Client: The target is integration host factor subunit beta: MTKKDIVREISKKLDLKQTTTKRVVQMTLDAIIDVLVEDREVQLRNFGVFRVHLRKPRKARNPVTGEAVQVPEKVAVRFKPGKEMARRLRQAYRSAASQRSESRTTSRRKAAE

The starting minibinder is: MSREERRLYLERRAREMSEAVAEFAGEIAAFYERNGGRMSEDQKRLAADLLSIGSEAIGQLARRARLLQ

Folding the sequences together gives this model.
Amino acid sequence: MTKKDIVREISKKLDLKQTTTKRVVQMTLDAIIDVLVEDREVQLRNFGVFRVHLRKPRKARNPVTGEAVQVPEKVAVRFKPGKEMARRLRQAYRSAASQRSESRTTSRRKAAE
Amino acid sequence: MSREERRLYLERRAREMSEAVAEFAGEIAAFYERNGGRMSEDQKRLAADLLSIGSEAIGQLARRARLLQ
Repeated sequence: MTKKDIVREISKKLDLKQTTTKRVVQMTLDAIIDVLVEDREVQLRNFGVFRVHLRKPRKARNPVTGEAVQVPEKVAVRFKPGKEMARRLRQAYRSAASQRSESRTTSRRKAAE
Repeated sequence: MSREERRLYLERRAREMSEAVAEFAGEIAAFYERNGGRMSEDQKRLAADLLSIGSEAIGQLARRARLLQ
């Protein structure tokens, strides 16, 4: 599943041009990046928290050879799911076998006819 | 990038996001009119969620720009 697929599904559900939907989706993703660059953290209500972790460049030794090596700087982003995402994932994963037999009912309820 | 350059960048980004959200809201309103003034509860929730996320992002960008003044 890709960003393009998500854009298509939203556009279909709301009868929107894909270009309009893509613009809002992309601008939201870019805003998240901008906030992470400025604050190293973005909290999204009912979704989760993205947080930047930095490790400065340092010198270290290869534990096998004893040779000095340069450990480059590392930038990582970590994601902590919010309550709603965690709840939905637990439900889906816990009932994987029964989800096949009940998937029609659960999917229909979320689609809200 | 200087403090002022970062501030202006964030202000521009917030403005661009505001324009995109307004366009999206306008397209939803046009759909509502084409659909006889009706939207399903699922459609209403999806539209509201997307507008809410966009508005939150605008607010965070604008807040950060104000802190750089």

Consultant: All structures and binding changes here are computed predictions, not measurements.

Client: The binder's Glu56, in its second helix, only grazes target Gln43, Leu44 and Arg45. Does p.Glu56Gln weaken the interaction?

Consultant: No, the predicted interaction tightens greatly, making this candidate the current lead. Gln56 settles against target Leu44 and Arg45 and hydrogen-bonds to the Arg45 backbone. Unlike glutamate, glutamine is neutral and can donate a hydrogen bond, which probably suits this close approach. The gain comes even though binder Tyr9 loses target Asp34.

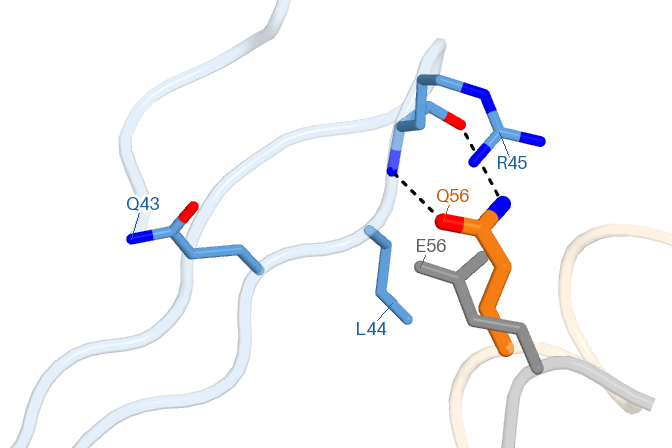
The p.Glu56Gln swap, old side chain gray and new orange, with target Gln43, Leu44 and Arg45 in blue. In every panel, a dashed line is a polar contact in that particular model; some don't hold up in repeat predictions, and the text doesn't count them.

Client: Binder Glu27, in the first helix, rests against target Thr20. Is p.Glu27Gln a help, a hindrance, or neither?

Consultant: Neither, really, in the prediction, so Glu27 stays. Glutamine keeps that contact and adds a hydrogen bond to target Thr20, apparently worth little.

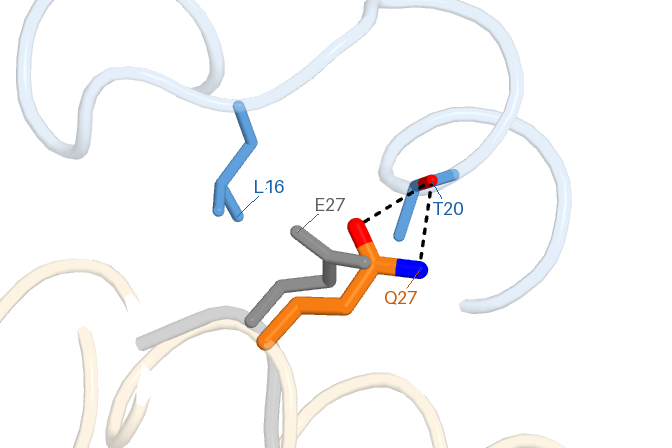
The p.Glu27Gln swap beside target Leu16 and Thr20.

Client: Binder Arg64, late in the second helix, lies against target Glu38 and forms a salt bridge with Asp39. True or false: p.Arg64Asn would boost affinity.

Consultant: False; predicted affinity goes down, and Arg64 stays. Asparagine scarcely reaches target Val35, Glu38 or Asp39. This acidic patch likely needs a long, positively charged partner.

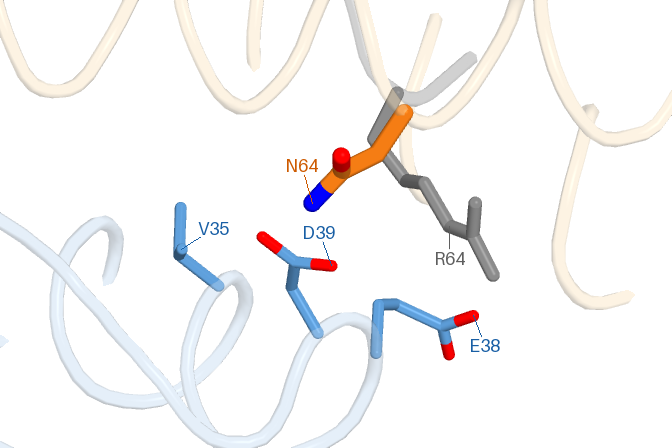
The p.Arg64Asn swap with target Val35, Glu38 and Asp39.

Client: Binder Leu46, in the second helix, nestles against target Ile10, Lys13 and Leu14. Give me a call on p.Leu46Tyr: keep, cut, or indifferent?

Consultant: Indifferent; modelled binding is flat, so Leu46 remains. Tyrosine retains target Ile10 and Lys13 and hydrogen-bonds to Glu9, but gives up Leu14. Nearby, binder Asp42 gains a salt bridge with target Lys13. The gains may simply offset the lost hydrophobic contact.

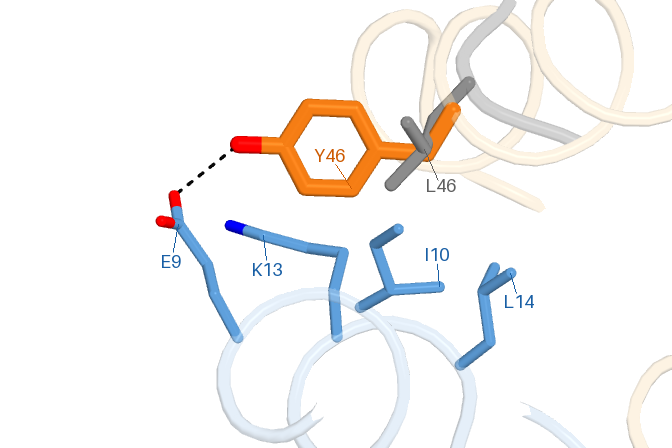
The p.Leu46Tyr swap among target Glu9, Ile10, Lys13 and Leu14.

Client: Binder Phe24, in the first helix, contacts target Leu16 and Val24. Does the p.Phe24Met candidate hold on more tightly?

Consultant: Seemingly yes, by prediction, and it becomes the current lead, with Gln56 carried along. Methionine keeps both contacts and adds target Thr20, perhaps because a flexible chain fits this surface better than a rigid ring. Among other shifts, binder Tyr9 regains target Asp34, while binder Arg34 loses a hydrogen bond to the target's Asp15 backbone.

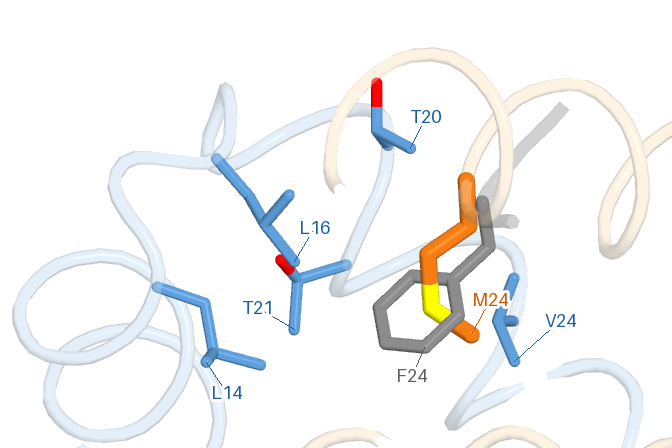
The p.Phe24Met swap with target Leu16, Thr20, Val24 and their neighbours.

Client: Binder Glu27 now touches target Lys17 and Thr20, hydrogen-bonding to Thr20 and the Lys17 backbone. Say whether p.Glu27Gln raises binding in this setting.

Consultant: It doesn't; computed binding is flat, and the current lead stands. Glutamine reproduces all those contacts, suggesting that they don't depend on a negative charge.

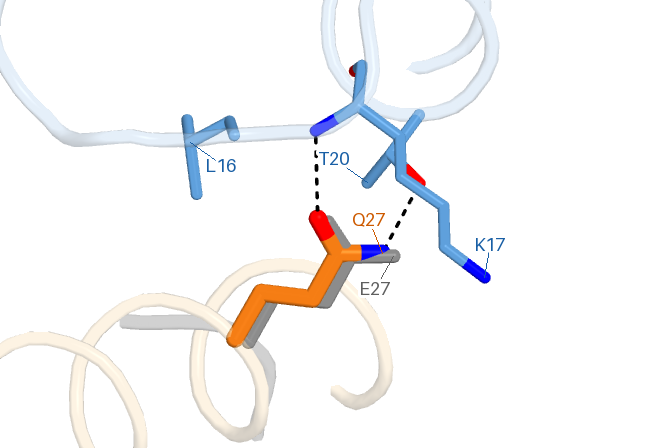
The p.Glu27Gln swap beside target Leu16, Lys17 and Thr20.

Client: Binder Leu50, in the second helix, leans on target Ile10. Does p.Leu50Thr weaken the interaction?

Consultant: No, the predicted interaction is essentially unaffected; Leu50 is retained. Threonine hardly reaches target Ile10, while binder Ile53 picks up target Phe47. Either the leucine contact matters little or small adjustments compensate.

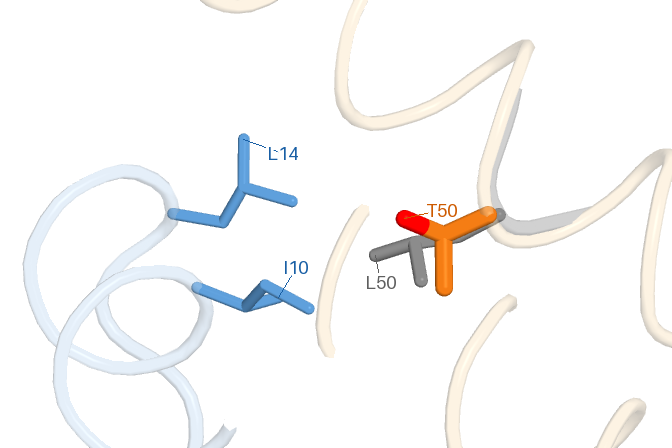
The p.Leu50Thr swap near target Ile10 and Leu14.

Client: Back to binder Glu27 and its hydrogen bonds to target Lys17 and Thr20. What is your verdict on p.Glu27Thr: help, hindrance, or neither?

Consultant: A predicted hindrance, so it is dropped. Threonine trades those partners for target Leu16, and binder Gln43 slips off target Leu14. The lost bonds may not be the cause: threonine branches next to the backbone, which could sit awkwardly in this helix.

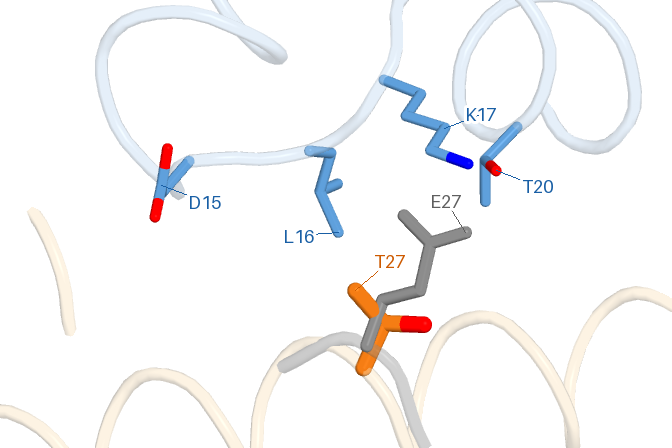
The p.Glu27Thr swap with target Asp15, Leu16, Lys17 and Thr20.

Client: Binder Glu23, in the first helix, forms a salt bridge with target Arg23. True or false: p.Glu23Asp would boost affinity.

Consultant: False; expected affinity stays level, and Glu23 remains. Aspartate makes the same bridge, so the shorter acid seems to serve equally well.

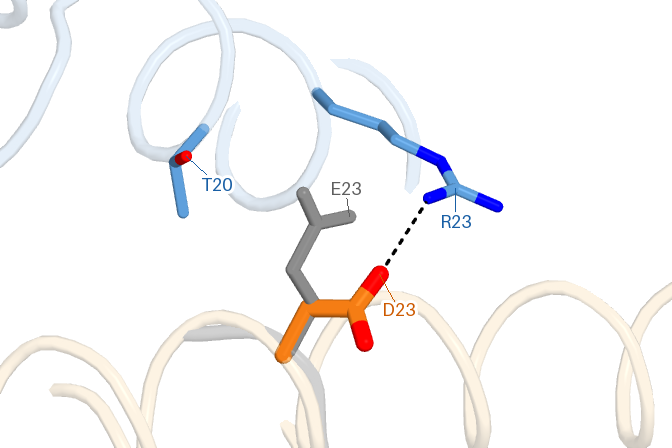
The p.Glu23Asp swap beside target Thr20 and Arg23.

Client: And p.Glu23Pro, replacing that same partner of target Arg23: keep, cut, or indifferent?

Consultant: Cut; predicted binding worsens sharply. Proline loses the bridge and merely brushes target Thr20. It lacks the backbone hydrogen a helix relies on, so distortion is the likelier culprit. Contacts also shift farther away, with binder Met17 leaving target Thr28 and binder Ile53 leaving target Leu44.

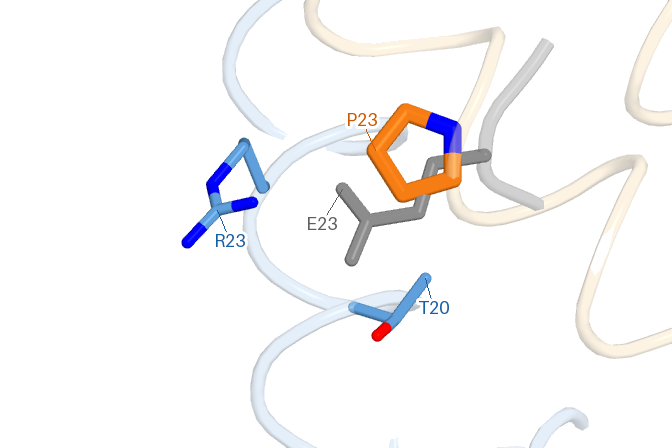
The p.Glu23Pro swap beside target Thr20 and Arg23.

Client: Binder Met24 fits against target Leu16, Thr20 and Val24. Does the p.Met24Val candidate hold on more tightly?

Consultant: Seemingly not; its modelled grip loosens greatly, so Met24 stays. Valine keeps target Thr20 and Val24 but loses Leu16, which both phenylalanine and methionine reach. It is probably too short, and its branching is less suited to a helix.

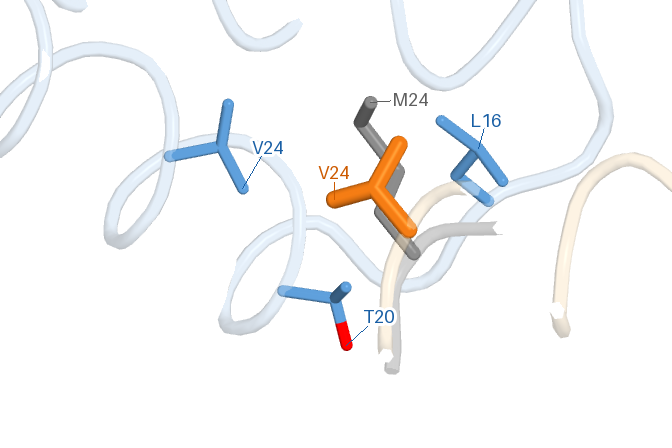
The p.Met24Val swap with target Leu16, Thr20 and Val24.

Client: Say whether p.Glu27Asp, shortening the binder side chain that bonds to target Lys17 and Thr20, raises binding.

Consultant: It doesn't; predicted binding is flat, and Glu27 stays. Aspartate loses those hydrogen bonds and only skims target Leu16 and Thr20. The bonds therefore look dispensable, which points to shape as threonine's problem.

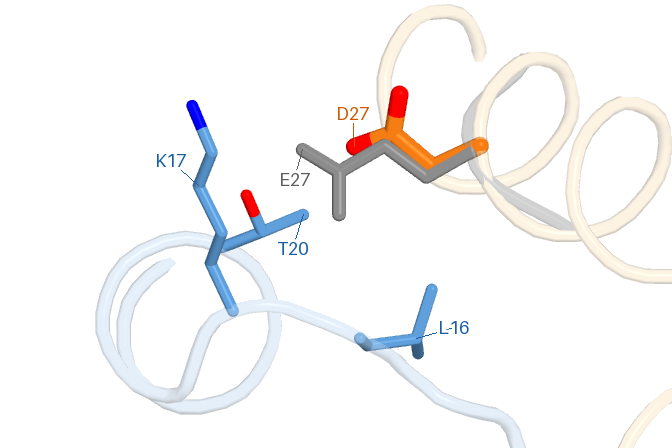
The p.Glu27Asp swap near target Leu16, Lys17 and Thr20.

Client: Binder Ala29, in the first helix, has no lasting contact with the target. Does p.Ala29Arg weaken the interaction?

Consultant: No, the computed interaction is essentially unchanged, and the swap is left out. Arginine finds no steady partner either, presumably because this position lies outside the interface.

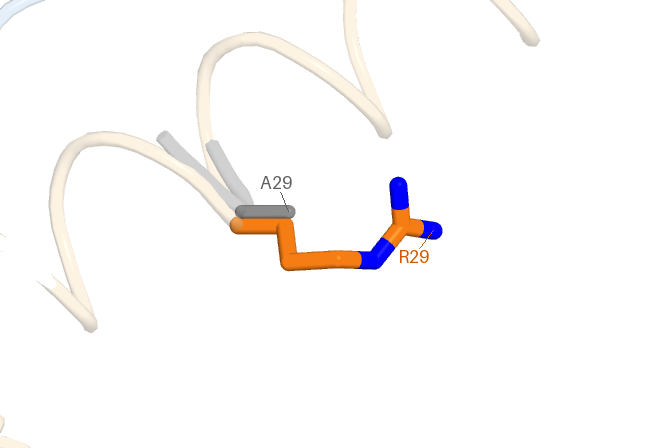
The p.Ala29Arg swap, with no target residue close enough to draw.

Client: Binder Glu16, in the first helix, only brushes target Arg23 and Met27. Is p.Glu16Tyr a help, a hindrance, or neither?

Consultant: A hindrance, the prediction says, so Glu16 remains. Tyrosine does settle against target Met27, and the contacts don't explain the decline.

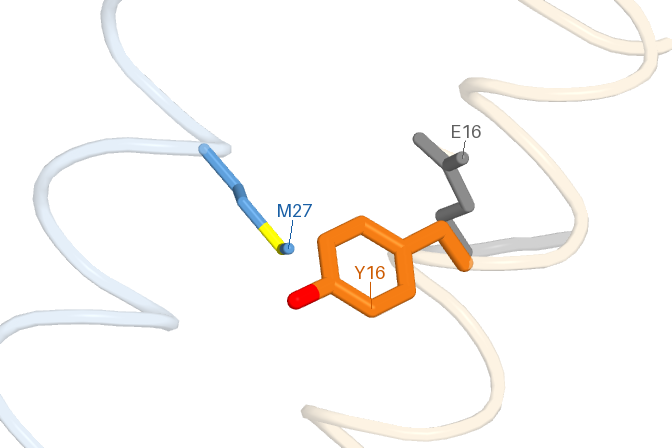
The p.Glu16Tyr swap next to target Met27.

Client: Binder Phe31, late in the first helix, covers target Leu14 and Asp15. True or false: p.Phe31Met would boost affinity.

Consultant: False; modelled affinity stays level, and Phe31 is kept. Methionine covers the same residues, and binder Ile28 gains contact with target Leu14. An aromatic ring appears unnecessary here.

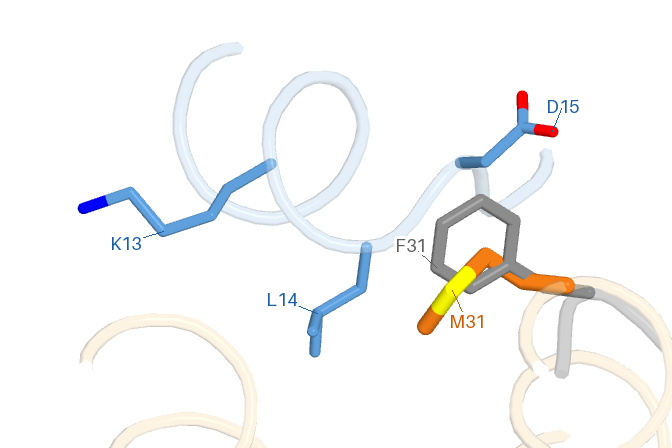
The p.Phe31Met swap with target Lys13, Leu14 and Asp15.

Client: Binder Glu23 still pairs with target Arg23. Your call on p.Glu23Gln: keep, cut, or indifferent?

Consultant: Indifferent; predicted binding is flat, so the current lead stands. Glutamine exchanges the salt bridge for a hydrogen bond to target Thr20. The bridge seems replaceable, supporting the idea that proline's harm comes through the backbone.

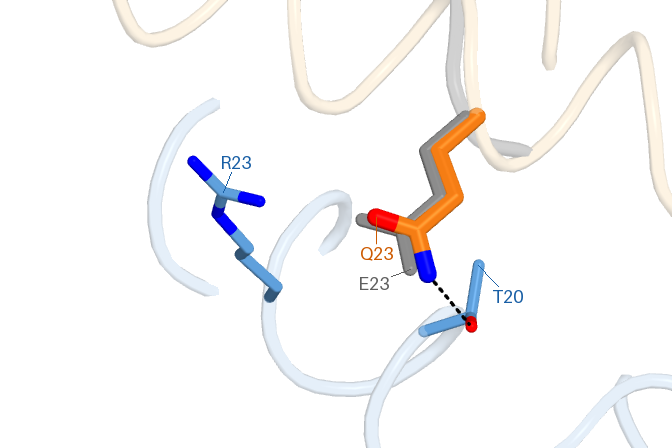
The p.Glu23Gln swap beside target Thr20 and Arg23.

Client: Binder Ala57, in the second helix, makes only glancing contact with target Ala31. Does the p.Ala57Leu candidate hold on more tightly?

Consultant: Seemingly yes; its predicted grip firms, and it becomes the current lead. Leucine reaches target Thr28, Ala31, Ile32 and Leu44, likely filling a largely hydrophobic hollow between helix and strand that alanine leaves empty. Binder Ile53 shifts from target Thr28 and Leu44 to Phe47.

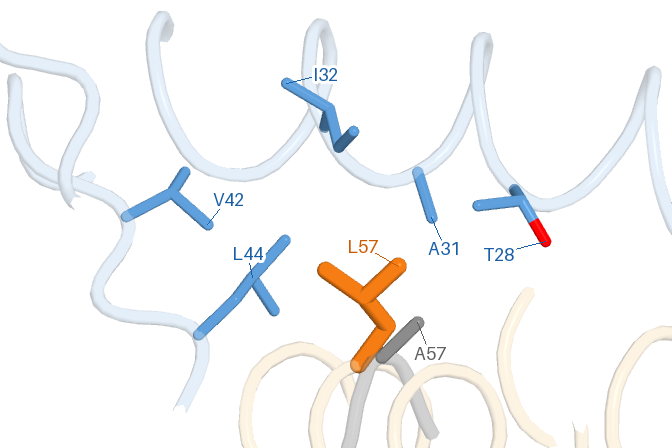
The p.Ala57Leu swap among target Thr28, Ala31, Ile32, Val42 and Leu44.

Client: Which candidate ranks highest overall?

Consultant: The one with p.Phe24Met + p.Glu56Gln + p.Ala57Leu, predicted to bind far better than the start, with a confidently modelled interface. Its sequence is: MSREERRLYLERRAREMSEAVAEMAGEIAAFYERNGGRMSEDQKRLAADLLSIGSQLIGQLARRARLLQ

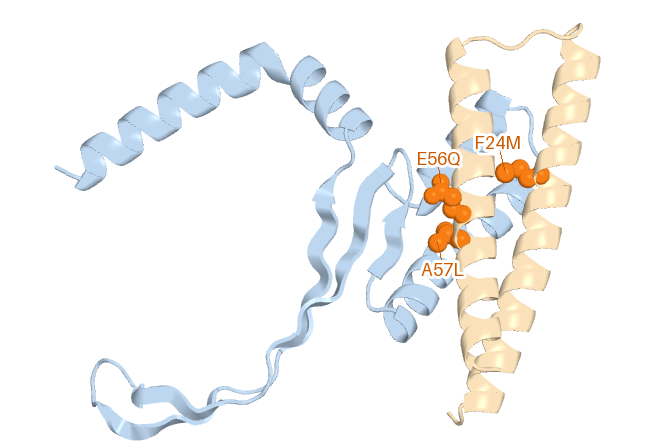
The whole final complex, target pale blue and binder pale orange, with binder Met24, Gln56 and Leu57 as orange spheres.

Client: What does this target want from a binder?

Consultant: The predictions favor two helices bearing hydrophobic side chains long enough to reach their partners: flexible methionine at binder position 24 for target Leu16, Thr20 and Val24, and leucine at 57 for the hollow by target Ile32 and Leu44. They strongly favor a neutral amide over an acid at binder position 56, beside the target's Arg45 backbone, and prefer a long, positive side chain at 64, facing target Glu38 and Asp39. Binder Arg6 and Arg13 also pair with target acids, though no swap tests them.

Binder positions 23, 27, 29, 31, 46 and 50 accept some substitutions without predicted gain. The models argue against proline at 23, valine at 24, threonine at 27, asparagine at 64 and tyrosine at 16. Overall, they favor keeping the helices regular and matching each side chain's reach and chemistry to its site, since an added contact alone need not help.